# Mutating a nanobody against a GIY-YIG domain-containing protein

The target is a GIY-YIG domain-containing protein, and the binder is a 124-residue nanobody. All structures and outcomes here are model predictions rather than experimental results.

Target sequence: MRYSYVYILTNEINTVLYIGVTDNLIKRIYQHKMKVVSGFTSKYNVNKLVYYEIYEDIIEAIKREKQLKNWHREWKINLIKRNNPDFNDLHDSLL

Starting nanobody: QVQLVESGGGLVQAGGSLKVSCAASGRILRLLPVAWFRQAPGKEREFVSGISVLGSTEYADSVKGRFTISRDNTKNTVSLQMDSLKPEDTAVYYCAASRRVQGPSSDPDDYDYWGQGTQVTVSS

Structure prediction before any mutation:
């Protein structure tokens, strides 16, 4: 079974949020941290994984990604804080 | 579809111990928050214990000190060790998991995947 993941990254001081979707969460976060993914996250060091959701259907994951990108910042912050109020990097817990 | 399967239920005398375990198709369980719920005949399903992906645990007051939830990421399982069992612990025990990273929740509506349940019977 292949899963799709909608995820939220932030920078070290938790001031910038990035929303993405991938079919391989662990590998994609590693790519962000090693800056092999060019663009916004590599330029601004936005590579701390603070939230994710799992989907069996890529179409539903893409819909959720678009929804979250349109949310107000405070709604995204509240979503993160329900499980991760300290904004811990979740990547190590997945290894 | 994610499939959760409980195991380890059975009949035990009061004061005894039993361990129930939850596994998932694929190795997805290590990525998901997991909880145990239980349902006795004629009663609503109730929260027993939960564990987050970060390792935080919660327990219902009725089981604190007697039950221990744990996650084994090597075996991709979540287990509930139940000690000092009482007849009132008799129920079908359900494993549940959430698609969203969230802390342990006592609300069944916060969980997206459910197993079929395993019967635990505690005789007096």
């Amino acid at each position: 079974m292949r899963y799709s993941y909608v995820y939220i990254l932030t920078n070290e001081i938790n001031t910038v949020l990035y929303i993405g979707v991938t079919d391989n969460l662990i590998k994609r976060i590693y790519q962000h941290k090693m800056k092999v993914v060019s663009g916004f996250t590599s330029k601004y060091n936005v590579n701390k994984l603070v939230y994710y959701e799992i989907y069996e259907d890529i179409i539903e994951a893409i819909k959720r990604e678009k929804q979250l990108k349109n949310w107000h910042r405070e709604w995204k912050i509240n979503l993160i804080k329900r499980n991760n109020p300290d904004f811990n990097d979740l990547h190590d817990s997945l290894l | 579809q994610v499939q959760l399967v409980e195991s380890g239920g059975g009949l035990v005398q009061a004061g005894g111990s039993l361990k129930v375990s939850c596994a998932a198709s694929g190795r997805i369980l290590r990525l998901l928050p997991v909880a145990w719920f239980r349902q006795a005949p004629g009663k609503e399903r109730e929260f027993v214990s939960g564990i987050s992906v970060l390792g935080s645990t919660e327990y219902a007051d009725s089981v604190k000190g007697r039950f221990t939830i744990s996650r084994d990421n090597t075996k991709n399982t979540v287990s509930l060790q139940m000690d000092s069992l009482k007849p009132e612990d008799t129920a079908v025990y359900y494993c549940a998991a959430s698609r969203r990273v969230q802390g342990p929740s006592s609300d069944p509506d916060d969980y997206d995947y459910w197993g079929q349940g395993t019967q635990v019977t505690v005789s007096s």

Numbering is sequential along each chain, not an antibody scheme. Target residues are always labelled as such, and the rest are the nanobody's.

In the starting design, CDR1 sets I28, L31 and L32 against a hydrophobic patch formed by target Y3, Y5, I54 and L94. CDR3 runs along a target strand, where R99 and V101 pair backbone to backbone with target I54 and Y52. From CDR2, L54 meets target L90. Each step mutates the parent, meaning the best design so far.

1. R99T and R100W change CDR3, where R99 hydrogen-bonds to target I54 and leans on target Y55. R100 forms a salt bridge with target E53, though it sits near the like-charged target R64. The pair is predicted to be strongly deleterious. The model finds no reliable binding mode, so neither mutation can be singled out.

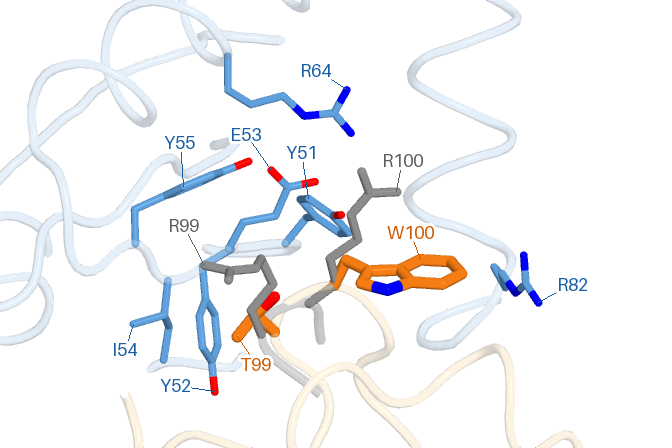
R99T and R100W near target E53, I54, Y55 and R64, with old side chains gray, new ones orange and target residues blue. In every panel, a dashed line is a polar contact in that particular model; the text goes by what most predictions agree on, which may be fewer bonds.

2. I28F, S52L and V101E span all three CDRs. I28 rests on target Y3 and I54, S52 grazes target N83, and V101 lies against target Y52 and N83. Predicted affinity is far lower, and the placement is uncertain. Burying a charge at 101 may be part of the cost.

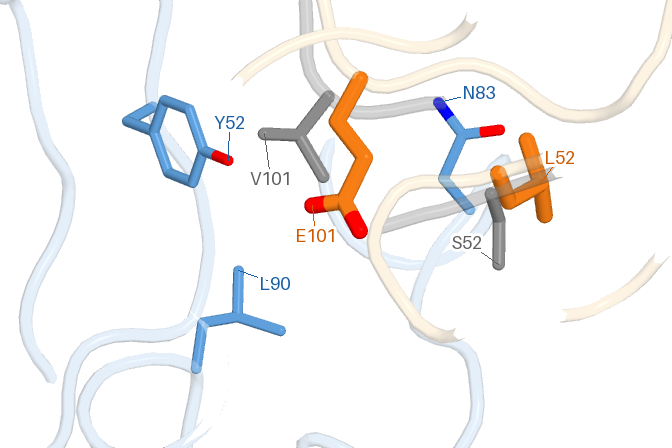
V101E and S52L beside target Y52, N83 and L90.

3. I28T makes the contact with target Y3 and I54 more polar, while V101P alters the residue paired with target Y52. The variant is predicted to bind much more weakly. It has no dependable structure, but proline lacks a backbone NH and could disturb the strand pairing.

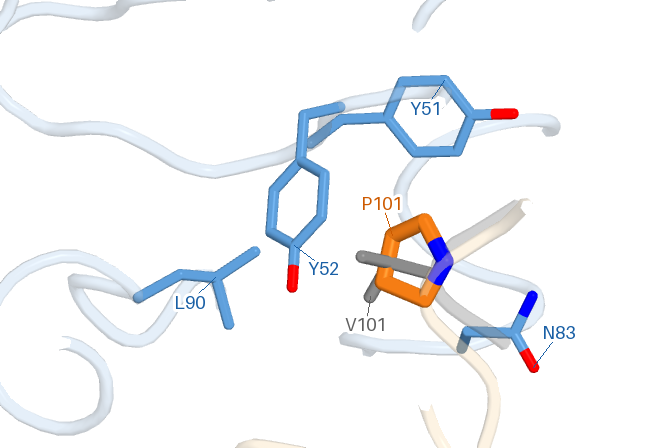
V101P with target Y51, Y52, N83 and L90.

4. L32M replaces a leucine touching target I54, and Q102L a glutamine that only brushes target R82 and N83. Together they are predicted to be beneficial, and this becomes the parent. M32 keeps its contact, L102 settles against target N83, and R99 and V101 gain packing with target I54 and Y51 respectively. Closer nonpolar contact may outweigh the loss of R100's salt bridge and one R99 hydrogen bond.

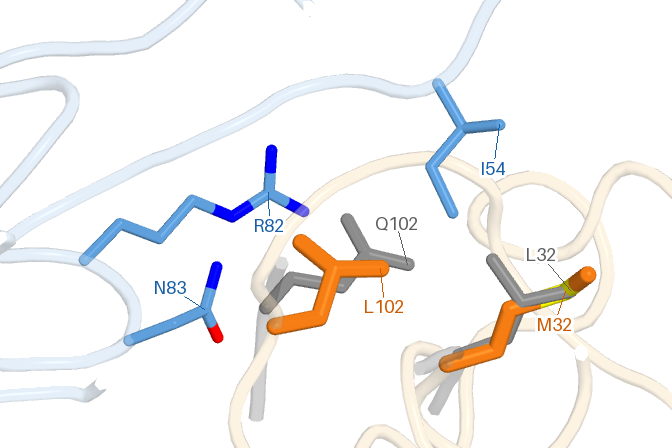
Q102L and L32M near target I54, R82 and N83.

5. L54K, R99Q and V101I come next. L54 touches target N88 and L90, R99 touches target I54 and Y55, and V101 touches target Y51, Y52 and L90. The set is predicted to be highly deleterious and cannot be placed with confidence. A charged lysine against target L90 is one plausible culprit.

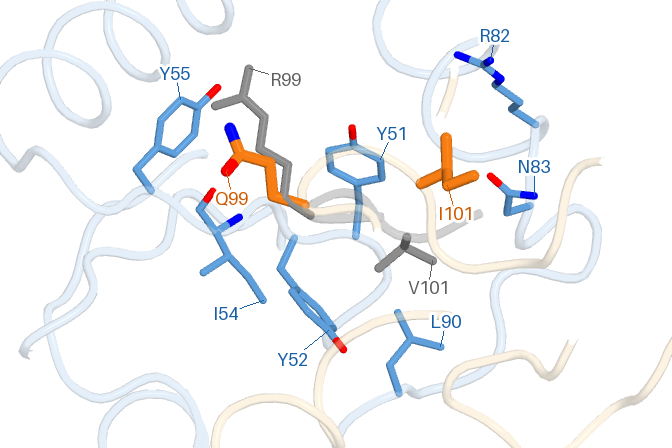
R99Q and V101I among target Y51, Y52, I54, Y55 and N83.

6. R99T shortens the side chain lying on target I54 and Y55, and L102Q restores glutamine beside target N83. Predicted affinity is lower. T99 keeps its backbone pairing and Q102 hydrogen-bonds to target N83, but the target Y55 contact goes. So do V2's hydrogen bond to target E56 and D110's salt bridge with target R82, and these losses may explain the drop.

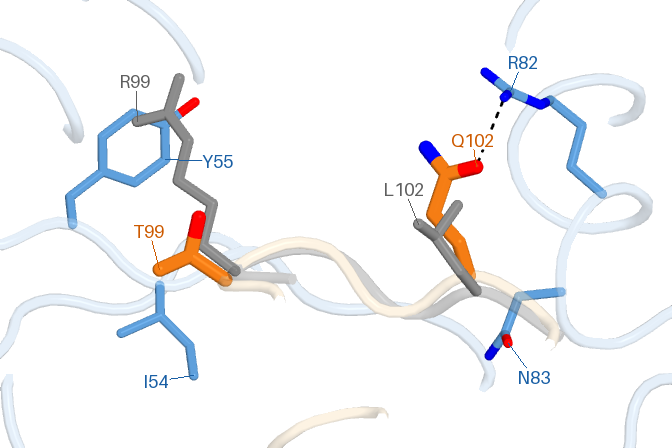
R99T and L102Q with target I54, Y55, R82 and N83.

7. I28V trims the contact with target Y3 and I54, R99F puts a ring by target I54 and Y55, and L102N replaces the leucine on target N83. This variant is predicted to bind far more weakly. With no trustworthy complex to inspect, the cause stays open.

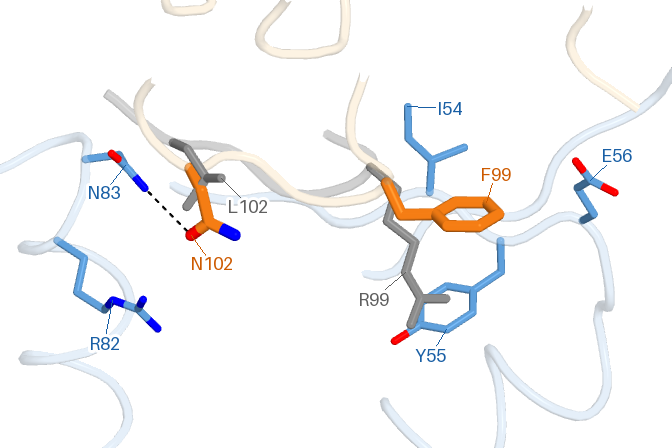
R99F and L102N near target I54, Y55 and N83.

8. L31F, R99P and D110G arrive together. L31 sits among target Y5, Y52 and L94, R99 pairs with target I54, and D110 forms a salt bridge with target R82. The combination is predicted to be deleterious. F31 additionally reaches target I26 and I54, and P99 keeps a backbone hydrogen bond, presumably through its carbonyl. Losing the salt bridge, the target Y55 contact and R30's bond to target L95 may outweigh the extra packing.

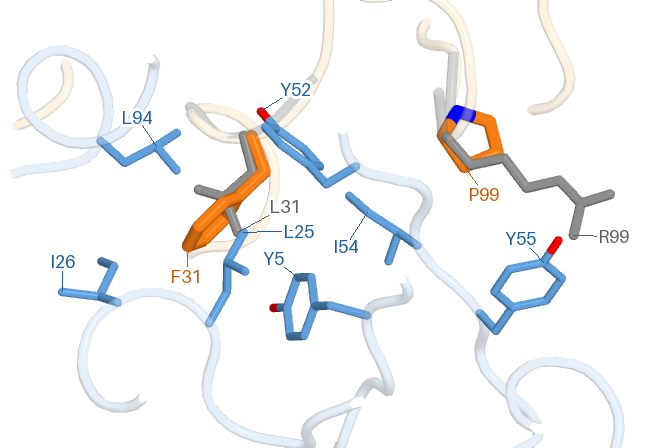
L31F and R99P with target Y5, I26, Y52, I54 and L94.

9. R30L, L31H and R99E affect both main loops. R30 hydrogen-bonds to the backbone of target L94 and L95, L31 occupies the hydrophobic patch, and R99 lies along target I54. Predicted affinity falls sharply, with no convincing binding mode. Leucine cannot make arginine's side-chain hydrogen bonds, and histidine may be too polar for the patch.

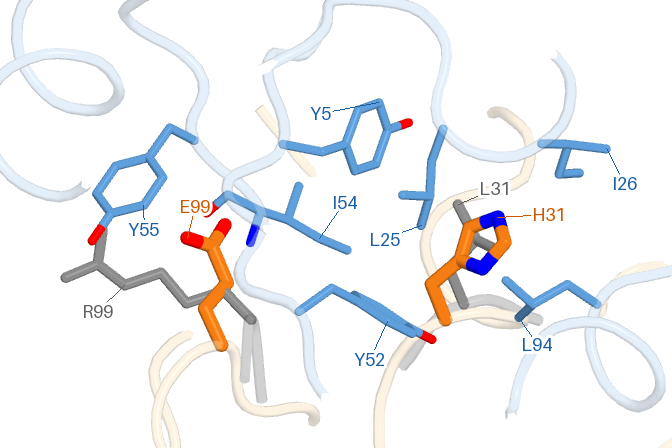
L31H and R99E laid onto the parent's pose, near target Y5, Y52, I54 and L94.

10. L31V shortens the leucine touching target Y5, Y52 and L94, and Y113R replaces a tyrosine hydrogen-bonded to target E56. The pair is predicted to be strongly deleterious. R113 makes a salt bridge with target E56, but V31 no longer reaches target Y5, and CDR3 loses packing with target Y51 and Y55. The new charge pair apparently cannot make up for a looser fit.

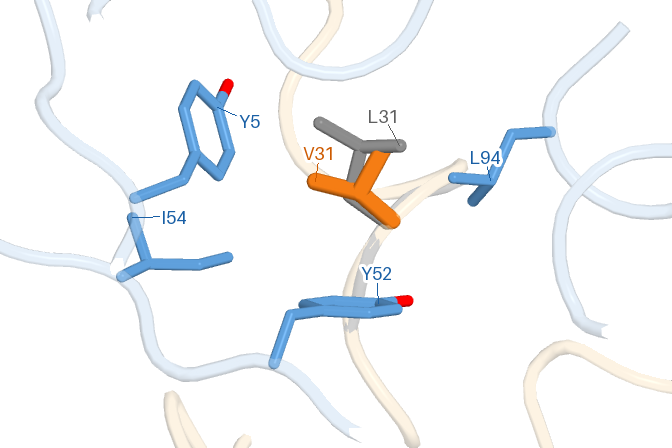
L31V among target Y5, Y52, I54 and L94.

11. I28F enlarges the residue on target Y3 and I54, while Y113A removes the group that bonds to target E56. Binding is predicted to be much weaker, and the model cannot settle on a placement. Crowding at 28, the missing hydrogen bond, or both could be responsible.

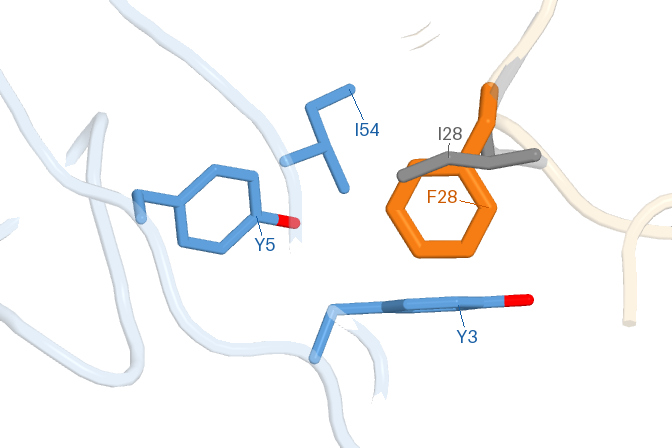
I28F against target Y3, Y5 and I54.

12. V53Y replaces a valine in light contact with target Y52, L90 and S93, and D110E lengthens the partner of target R82. Predicted affinity is far lower, with an unreliable structure. Since the charge at 110 is conserved, a lack of room for tyrosine is a reasonable guess.

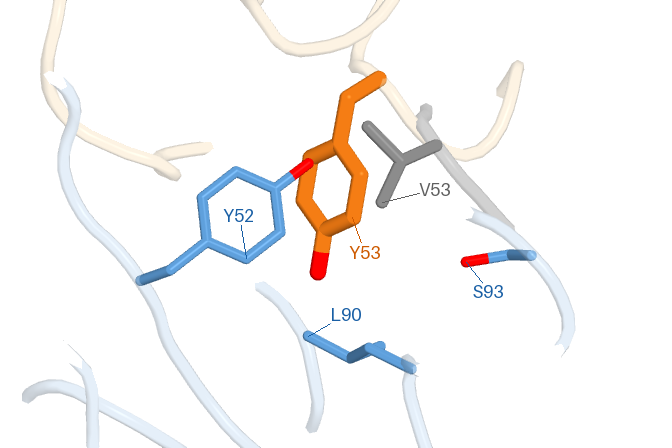
V53Y beside target Y52, L90 and S93.

13. R99T and L102Q, at the contacts with target I54, Y55 and N83, return with G103F, at a glycine whose backbone bonds to target N83. The trio is predicted to bind more tightly and becomes the parent. F103 keeps that bond and lies against target N83, N84 and L90. Q102 now bonds to the backbone of target Y52, while V101 loses its pairing there. Step 6 differs only by lacking G103F, so the phenylalanine earns the credit in this background, probably by covering surface that glycine leaves bare.

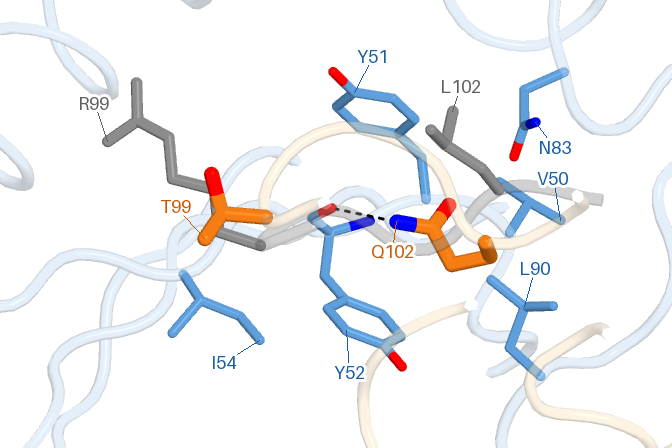
L102Q and R99T near target Y52, I54, N83 and L90, with the old binder laid onto the new pose.

14. R30V replaces the arginine now bonded to the backbone of target S93 and L94, and T99Y enlarges the residue paired with target I54. The change is predicted to be highly deleterious and leaves the pose in doubt. As in step 9, losing the hydrogen bonds at 30 may contribute.

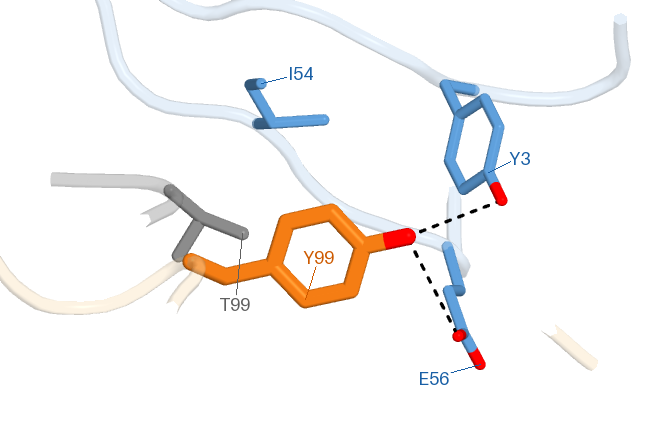
T99Y near target Y3, I54 and E56.

15. I28R alters the residue nestled among target Y3, Y5 and I54, and Y113L removes the hydroxyl facing target E56. The variant is predicted to bind far more weakly. No firm structure emerges, though a long, charged side chain seems ill suited to that hydrophobic patch.

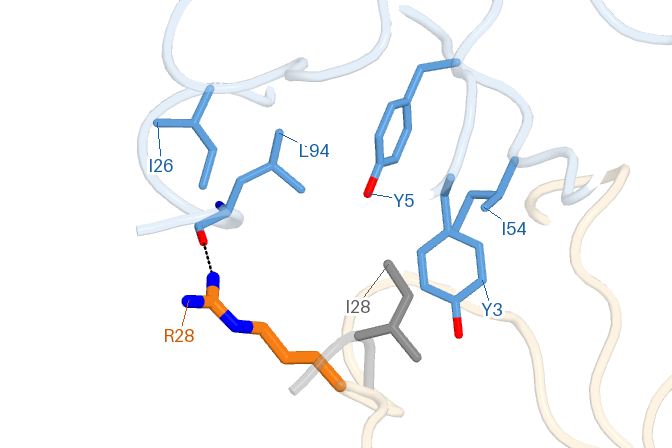
I28R among target Y3, Y5, I26, I54 and L94.

16. L31N replaces the leucine on target Y5 and L94, and Q102E the glutamine bonded to the backbone of target Y52. Predicted affinity is much lower, and the docking is uncertain. Asparagine gives up hydrophobic contact, and glutamate's side chain cannot donate a hydrogen bond, so either could matter.

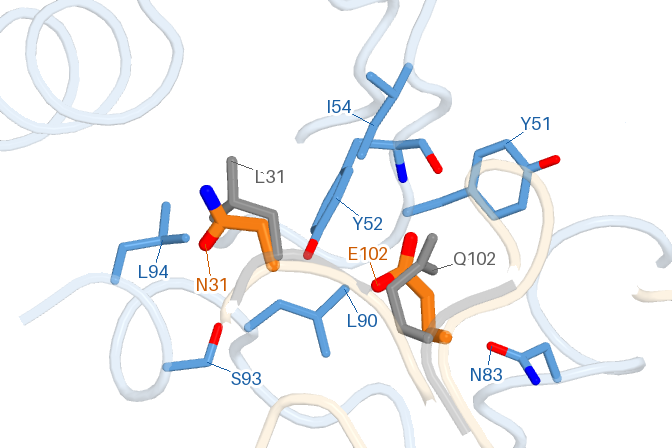
Q102E and L31N laid onto the parent's pose, near target Y52, N83, L90 and L94.

17. V101I enlarges a residue touching target N83, and D109E lengthens one with no steady target contact. The pair is predicted to be beneficial and is carried forward. I101 still touches target N83, E109 still has no stable partner, and R100 loses a backbone bond to target Y51. The contacts do not explain the gain.

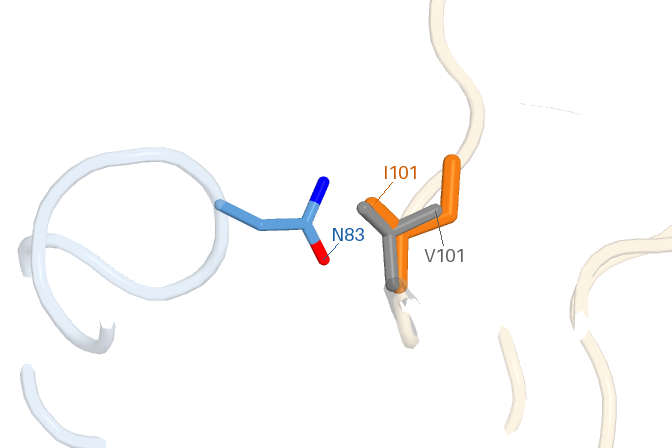
V101I beside target N83.

The best design overall comes from step 17 and carries L32M, R99T, V101I, G103F and D109E, with position 102 back at glutamine. It is predicted to bind far more tightly than the start, and its modelled interface is confident.

Final nanobody: QVQLVESGGGLVQAGGSLKVSCAASGRILRLMPVAWFRQAPGKEREFVSGISVLGSTEYADSVKGRFTISRDNTKNTVSLQMDSLKPEDTAVYYCAASTRIQFPSSDPEDYDYWGQGTQVTVSS

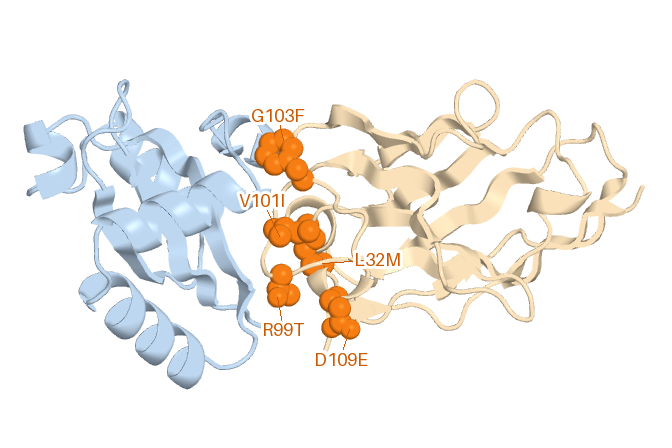
The whole final complex, with the target pale blue, the nanobody pale orange and side chains that differ from the start as orange spheres.

For this target, the predictions favor hydrophobic cover at two sites. The patch at target Y3, Y5, I54 and L94 takes medium-sized nonpolar side chains: I28, L31 and M32. The surface around target N83, N84 and L90 takes an aromatic ring at 103, which has the clearest individual support, flanked by I101 and L54.

Polar contacts complete the fit. Position 99 pairs its backbone with target I54, Q102 bonds to target Y52, R30 to the target's C-terminal backbone and Y113 to target E56. The starting salt bridges are absent from the final interface.

The predictions disfavor polar or charged residues at 28 and 31, rings at 28, 53 and 99, a charge at 54, 101 or 102, proline at 101, and replacing R30 or Y113. Those mutations were always tried alongside others, so each warning is an inference.